Side-chain substitutions in a minibinder against a Eubacteriales ethanolamine utilization protein

An arginine projects from a helix of our target, an ethanolamine utilization protein from Eubacteriales, and meets the binder through hydrogen bonds, a salt bridge and contact with an aromatic ring. The binder is a 63-residue miniprotein that presents two helices and their connecting loop.

Target sequence: MDLEERDGALVITRLPVEQMGALALGLALSDQEAQVLRALLEGRKVKVLETGLEYKEYRKTAPLGVYQKFTSLERELREMGVCVVRNRHW

Starting binder: SIEEERERRRRSLIERIENAKDFREDLYEDLKEMPENAEYTEKEIRITEAQIERLTRALKEVS

Folding the sequences together gives this model.
Amino acid sequence: MDLEERDGALVITRLPVEQMGALALGLALSDQEAQVLRALLEGRKVKVLETGLEYKEYRKTAPLGVYQKFTSLERELREMGVCVVRNRHW
Amino acid sequence: SIEEERERRRRSLIERIENAKDFREDLYEDLKEMPENAEYTEKEIRITEAQIERLTRALKEVS
Repeated sequence: MDLEERDGALVITRLPVEQMGALALGLALSDQEAQVLRALLEGRKVKVLETGLEYKEYRKTAPLGVYQKFTSLERELREMGVCVVRNRHW
Repeated sequence: SIEEERERRRRSLIERIENAKDFREDLYEDLKEMPENAEYTEKEIRITEAQIERLTRALKEVS
């Protein structure tokens, strides 16, 4: 995944499908997941660009059950405090 | 101070409500673009609306 820091927030600019599930499950499978999860635990703002959610690129090709899984993972990330931003001026 | 922490909690709740409302808007788009997925999408909308209601109640308690 691609991470940037801006104004005290940790910003995920690209979240690959293989890392989204780990974050949603609270699993630090790499240093990047650990960094994001620690930021959330510390109460820091964590944002993800809507355009960085890779799973959405598969909307027309993925079997419905697979796409549904990722939609539920997005909801879980939002409930964990990750803010999805639509604005290109994040 | 107690008042500063209360204000931070209020702002956090407002941001969480807006984030959940944005997700609800995405789900309404999914209803239109993926009608074959409607039953699942409606389930997600109900979950999200319940979350918005809980957050709104918490915001009123802090305000």

That arginine is target R78, and its partners are binder N19, F23 and D26. Every complex here is a computed model, and every binding outcome is predicted from it rather than measured. Substitutions are always in the binder, and each design is compared with its parent, the best design up to that point.

1. What happens with E36→G, in the connecting loop? Predicted affinity is essentially unchanged, and the parent stays. The glutamate rests against target L64, which glycine only grazes, so this contact appears dispensable. Nearby, binder Y40 loses contacts with target Q68 and T71 while binder E44 gains some with target Q68 and S72, possibly an even trade.

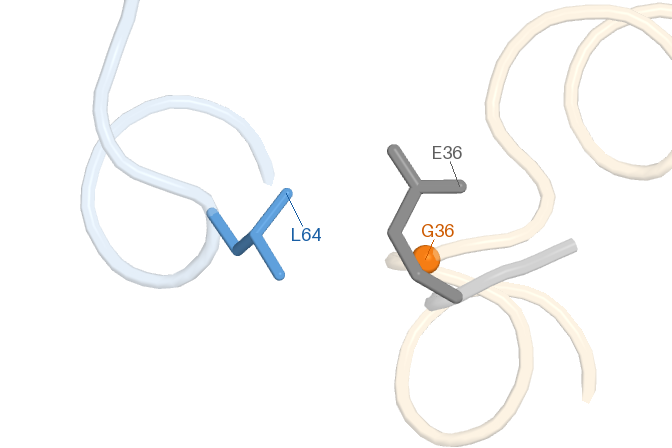
E36→G beside target L64, with the old side chain in gray, the new in orange and target residues in blue. Throughout, dashed lines are the polar contacts of just the one model drawn; only those that persist from model to model count as bonds in the text.

2. How does Y40→H fare in the second helix? It is about as likely to bind, by the model, and is not kept. Like tyrosine, histidine lies against target Q68 and hydrogen-bonds to its backbone. The smaller ring misses target T71, but binder E44 gains a hydrogen bond to target S72, which may compensate.

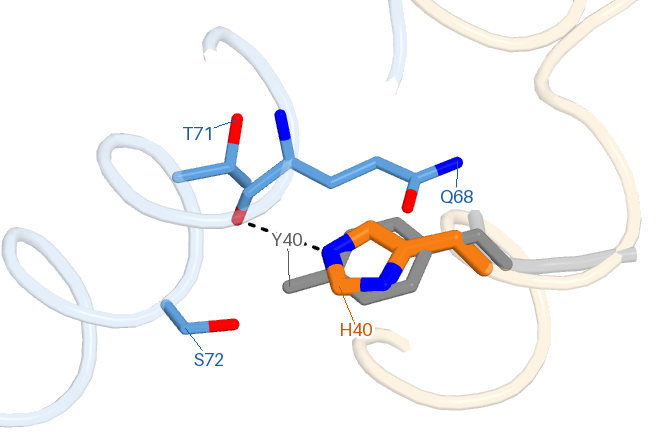
Y40→H with target Q68, T71 and S72.

3. What about N19→W, in the first helix? Predicted affinity falls sharply. Asparagine hydrogen-bonds to target R78 and to the backbone of target V82 and V84, while touching C83 between them. The tryptophan design cannot be placed reliably on the target, probably because a bulky indole cannot reproduce the bonds of a compact amide.

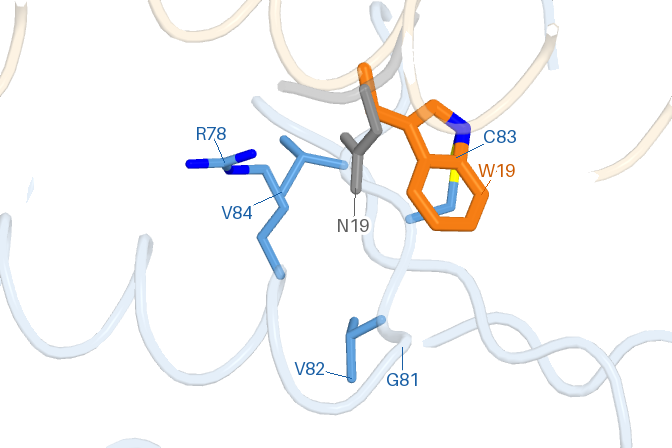
N19→W with target R78, V82, C83 and V84.

4. Where does E33→Y/M34→E take us? This design is expected to be a much weaker binder. In the parent, both residues lean on target R59 where the first helix becomes loop, and M34 also meets target Y67. No dependable complex emerges afterward. Charging a hydrophobic contact may be costly, but neither substitution is tested alone.

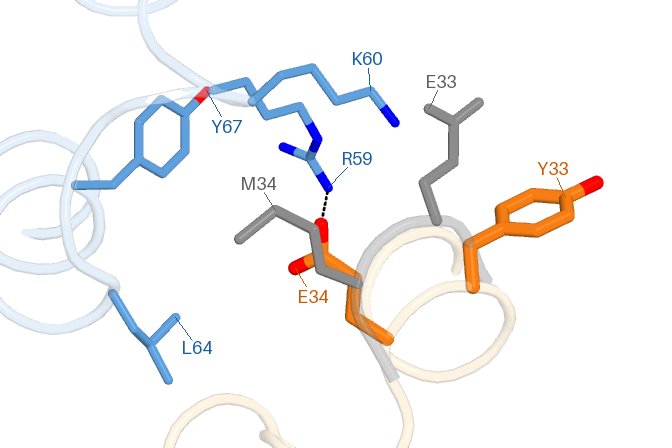
E33→Y/M34→E with target R59, L64 and Y67.

5. What does I47→W do in the second helix? Predicted affinity decreases. Isoleucine and tryptophan both lie against target R75, so the contacts do not explain the difference, and isoleucine stays.

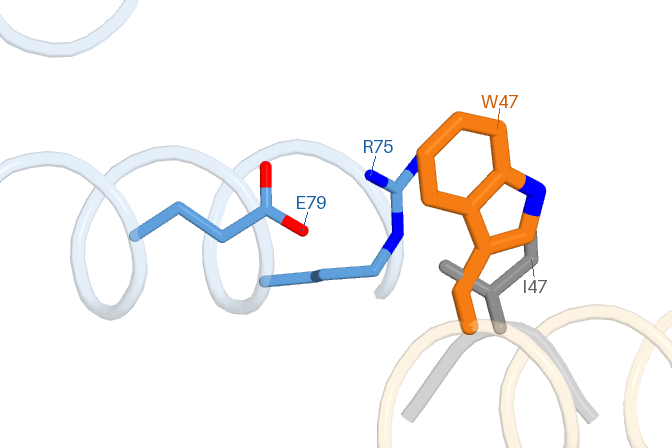
I47→W with target R75 and E79.

6. And D22→E/N37→D? The design is far less likely to bind, by the model. In the parent, the backbone of D22 in the first helix hydrogen-bonds to target R86, while N37 in the loop touches target L64 and hydrogen-bonds to target Q68. The new binding arrangement is uncertain. Aspartate lacks asparagine's side-chain donor, which might matter, though either substitution could be responsible.

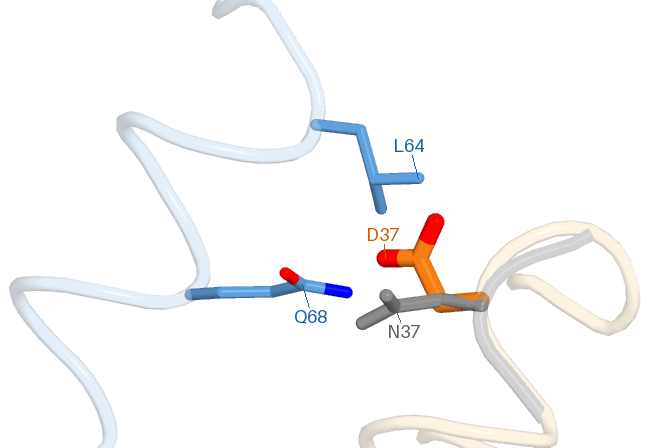
N37→D with target L64 and Q68.

7. What follows from Y40→F? Predicted affinity increases, and this design becomes the parent. Removing the hydroxyl gives up the hydrogen bond to the backbone of target Q68, yet the ring still sits against target Q68 and T71, and binder E44 gains a hydrogen bond to target S72. The ring seems to be the useful part of tyrosine here, perhaps because the hydroxyl's bond does not repay the cost of shedding water.

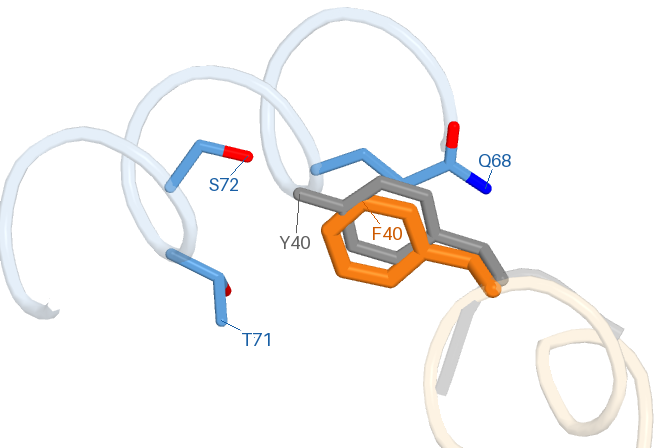
Y40→F with target Q68, T71 and S72.

8. How does F40→I compare? Predicted affinity falls steeply. Isoleucine touches target L64 and Q68 but leaves T71. Binder N19, D22 and N37 each lose a hydrogen bond, although D22 gains salt bridges to target R78 and R86. A branched side chain may seat the binder differently from a flat ring.

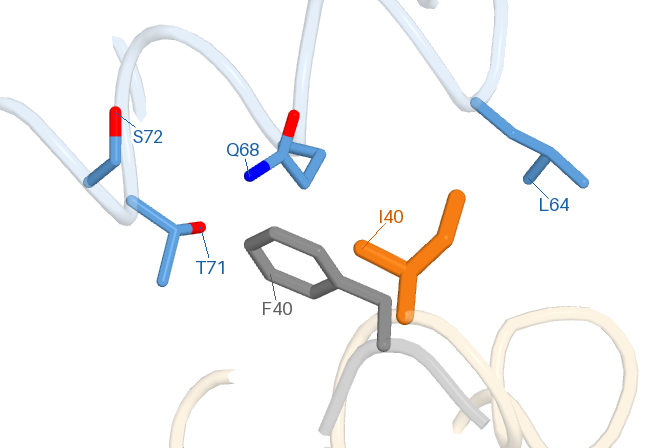
F40→I with target L64, Q68, T71 and S72.

9. What of F40→V? It is expected to be a much weaker binder than the parent. Valine reaches only target Q68, and the hydrogen bonds from binder N37 to target Q68 and from binder E44 to target S72 disappear. Binder D22 gains the same salt bridges as with isoleucine. Hydrophobicity alone appears insufficient at position 40.

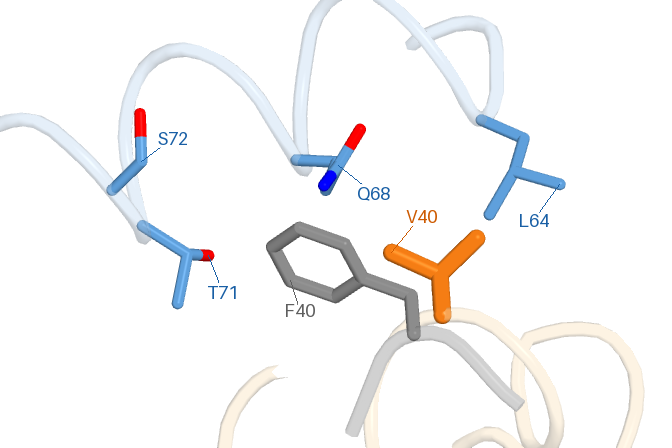
F40→V with target L64, Q68, T71 and S72.

10. What happens with Q51→F, farther along the second helix? Predicted affinity rises greatly, giving us a new parent. Glutamine has no consistent partner, whereas phenylalanine settles against target E79. Binder R16 now hydrogen-bonds to that residue's backbone, and binder D22 forms a salt bridge with target R86. Even a glutamate has nonpolar carbons, and covering them plausibly extends the interface.

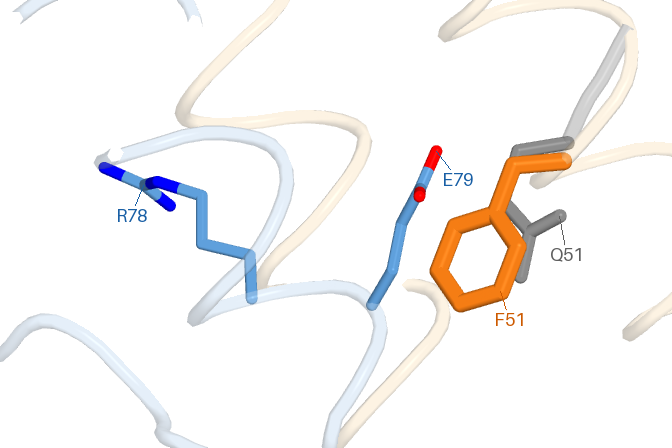
Q51→F with target R78 and E79.

11. How does F23→D/I47→Q turn out? There is a large decrease in predicted affinity. F23, in the first helix, spreads over target E74, R75 and R78. Aspartate instead forms salt bridges with target R78 and R86 but sits near the negative E74, while the glutamine stays against target R75 and adds a hydrogen bond. The binder shifts, and its N19 loses its hydrogen bonds to target R78. New polar contacts apparently cannot offset the disruption, though we cannot apportion it between the substitutions.

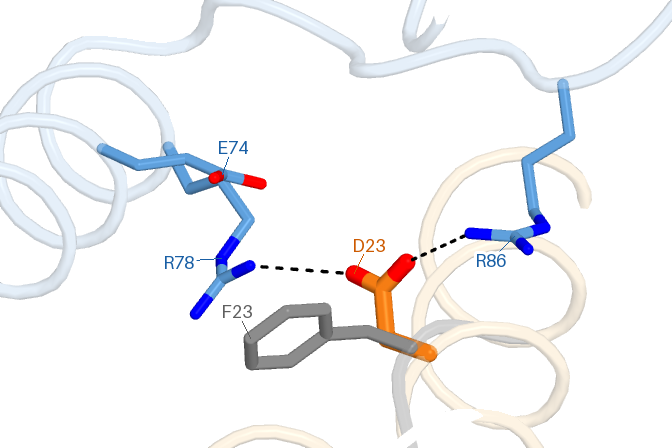
F23→D with target E74, R78 and R86, the parent overlaid on the new pose.

12. What does S12→D bring to the first helix? Predicted affinity holds level, and the parent stays. Serine makes no lasting contact, while aspartate forms a salt bridge with target K45. Water competes well for charged groups, which may be why this pair adds so little.

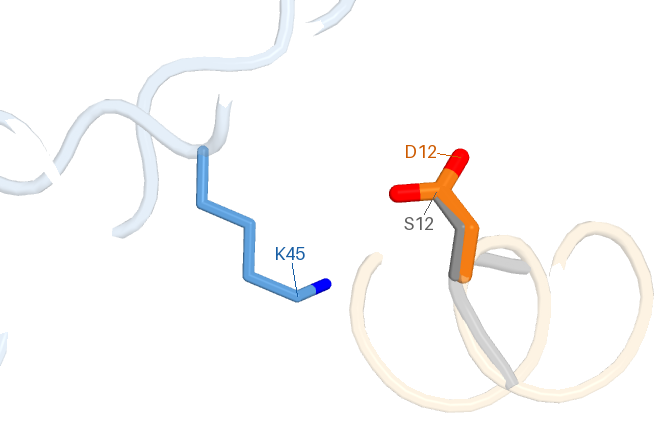
S12→D with target K45.

13. And K43→R, in the second helix? The design is about as likely to bind, by the model, and is set aside. Lysine has no regular partner on the target. Arginine brings its positive charge near target R75 and binder E44 loses its hydrogen bond to target S72, with no evident net cost.

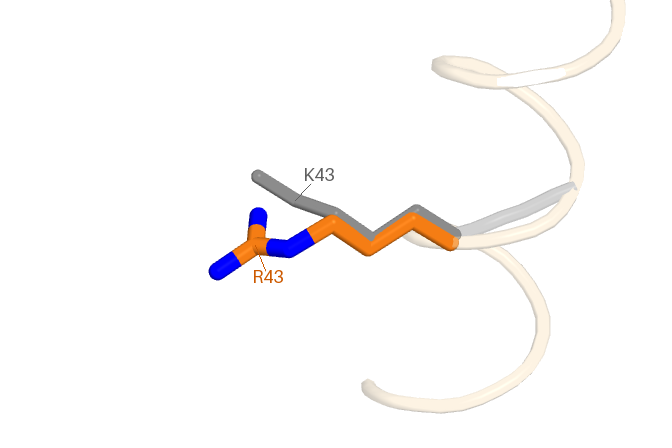
K43→R, with no target residue close enough to be drawn.

14. What should we expect from F40→D? Predicted affinity decreases sharply. Aspartate keeps contact with target Q68 but not T71. Binder D22 loses its salt bridge to target R86, and binder M34 comes away from target R59. A short, charged side chain probably cannot cover the helix surface as the ring does.

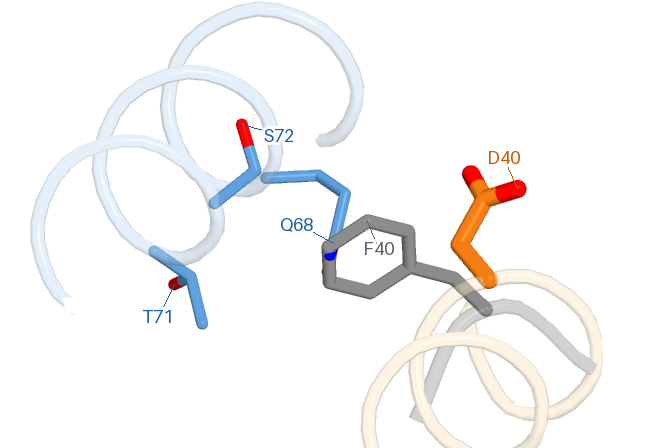
F40→D with target Q68, T71 and S72.

15. Where does F40→M land? It is far less likely to bind, by the model. Methionine touches only target Q68, and binder D22 and E25 lose contacts with target R86. Since methionine is long and nonpolar, the result suggests that the ring's flat, rigid shape matters.

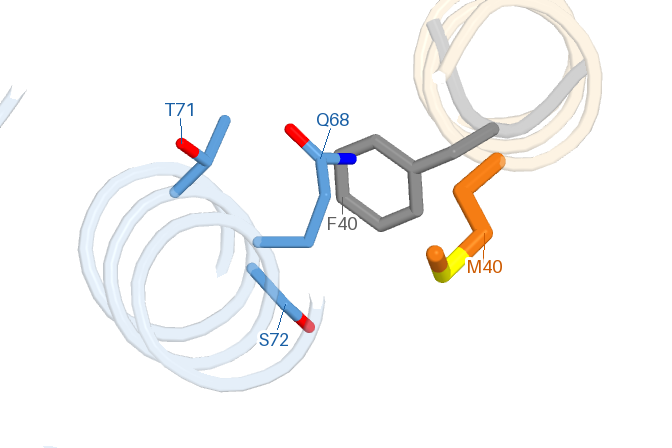
F40→M with target Q68, T71 and S72.

16. What comes of E36→G/K43→R? Predicted affinity rises, and both substitutions pass into the parent. Glutamate only brushes target L64, glycine brushes target L64 and Q68, and arginine, unlike lysine, approaches target R75. Elsewhere, binder F23 gains packing against target T71, and binder F40 and E44 against target S72, though E44 loses its hydrogen bond there and binder N37 leaves target L64. A more flexible loop might let the helices settle. But each substitution was neutral alone, glycine on an earlier parent, so neither earns sole credit.

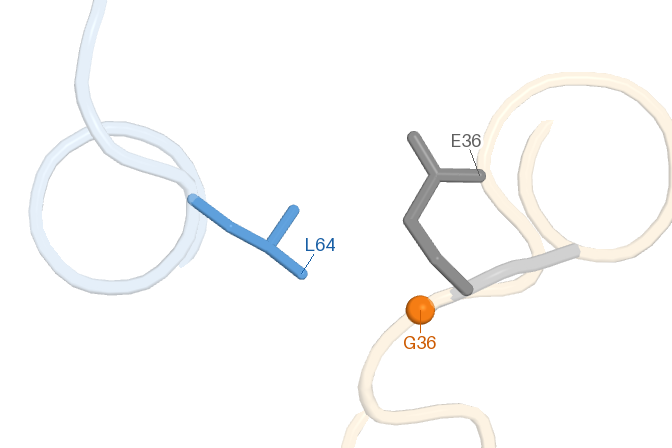
E36→G with target L64.

17. What is the effect of F40→E? The design is expected to be a much weaker binder. The ring spans target Q68, T71 and S72, of which glutamate retains only Q68, and distant binder N19 loses its hydrogen bond to the backbone of target V82. A longer acid seems no more able than aspartate to replace an aromatic face.

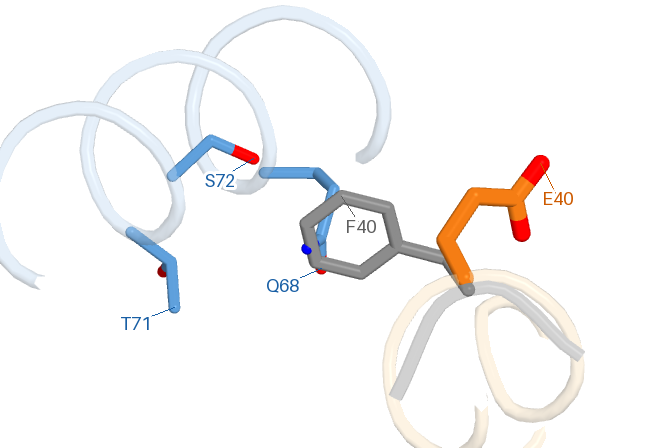
F40→E with target Q68, T71 and S72.

18. How about E29→Q, in the first helix? Predicted affinity stays about the same, and the parent is retained. Either side chain only skims target R59, so the charge here probably matters little.

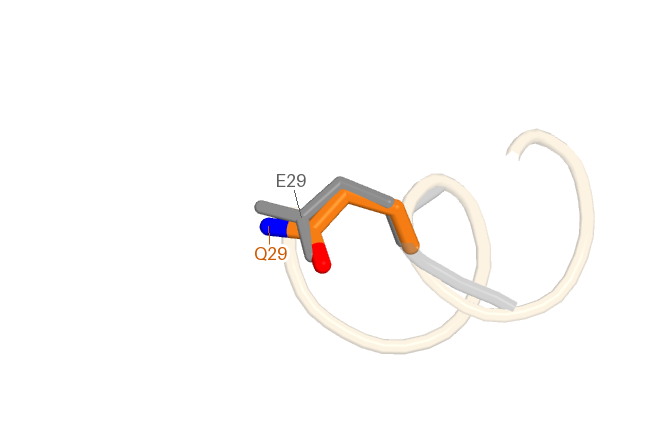
E29→Q, with no target residue near enough to be shown.

The best design overall is design 16, which carries E36→G/Y40→F/K43→R/Q51→F relative to the start. It is expected to be a much stronger binder than the starting design, and its interface is modelled with confidence.

Final binder: SIEEERERRRRSLIERIENAKDFREDLYEDLKEMPGNAEFTEREIRITEAFIERLTRALKEVS

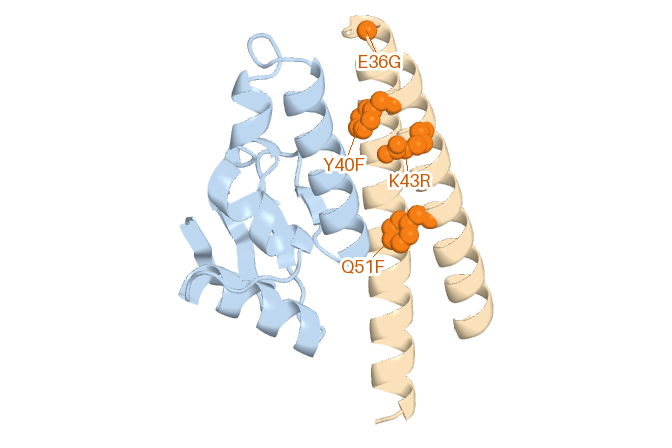
The whole final complex, with the target in pale blue, the binder in pale orange and the side chains that differ from the start as orange spheres.

So what does this target want from a binder? The predictions favor aromatic rings laid along its helix from Q68 to E79. Phenylalanine does best at binder position 40, with tyrosine and histidine behind it, and phenylalanine at 51 brings the largest predicted gain. Binder F23 and I47 cover the stretch between them, around target R75.

Around those rings, the favored design keeps a small amide at binder N19 for target R78 and the neighboring backbone, and another at binder N37 for target Q68. Binder M34 supplies nonpolar contact with target Y67. Acids face the target's arginines: binder D22, E25 and D26 near R86 and R78, binder D30 and E33 near R59, and binder E44 near R75. Glycine at binder position 36 and arginine at 43 are favored as a pair.

The predictions argue against aliphatic or acidic side chains at binder position 40, tryptophan at 19 or 47, and the combinations E33→Y/M34→E, D22→E/N37→D and F23→D/I47→Q. They also give little reason to chase extra salt bridges, especially at the expense of a well-seated ring.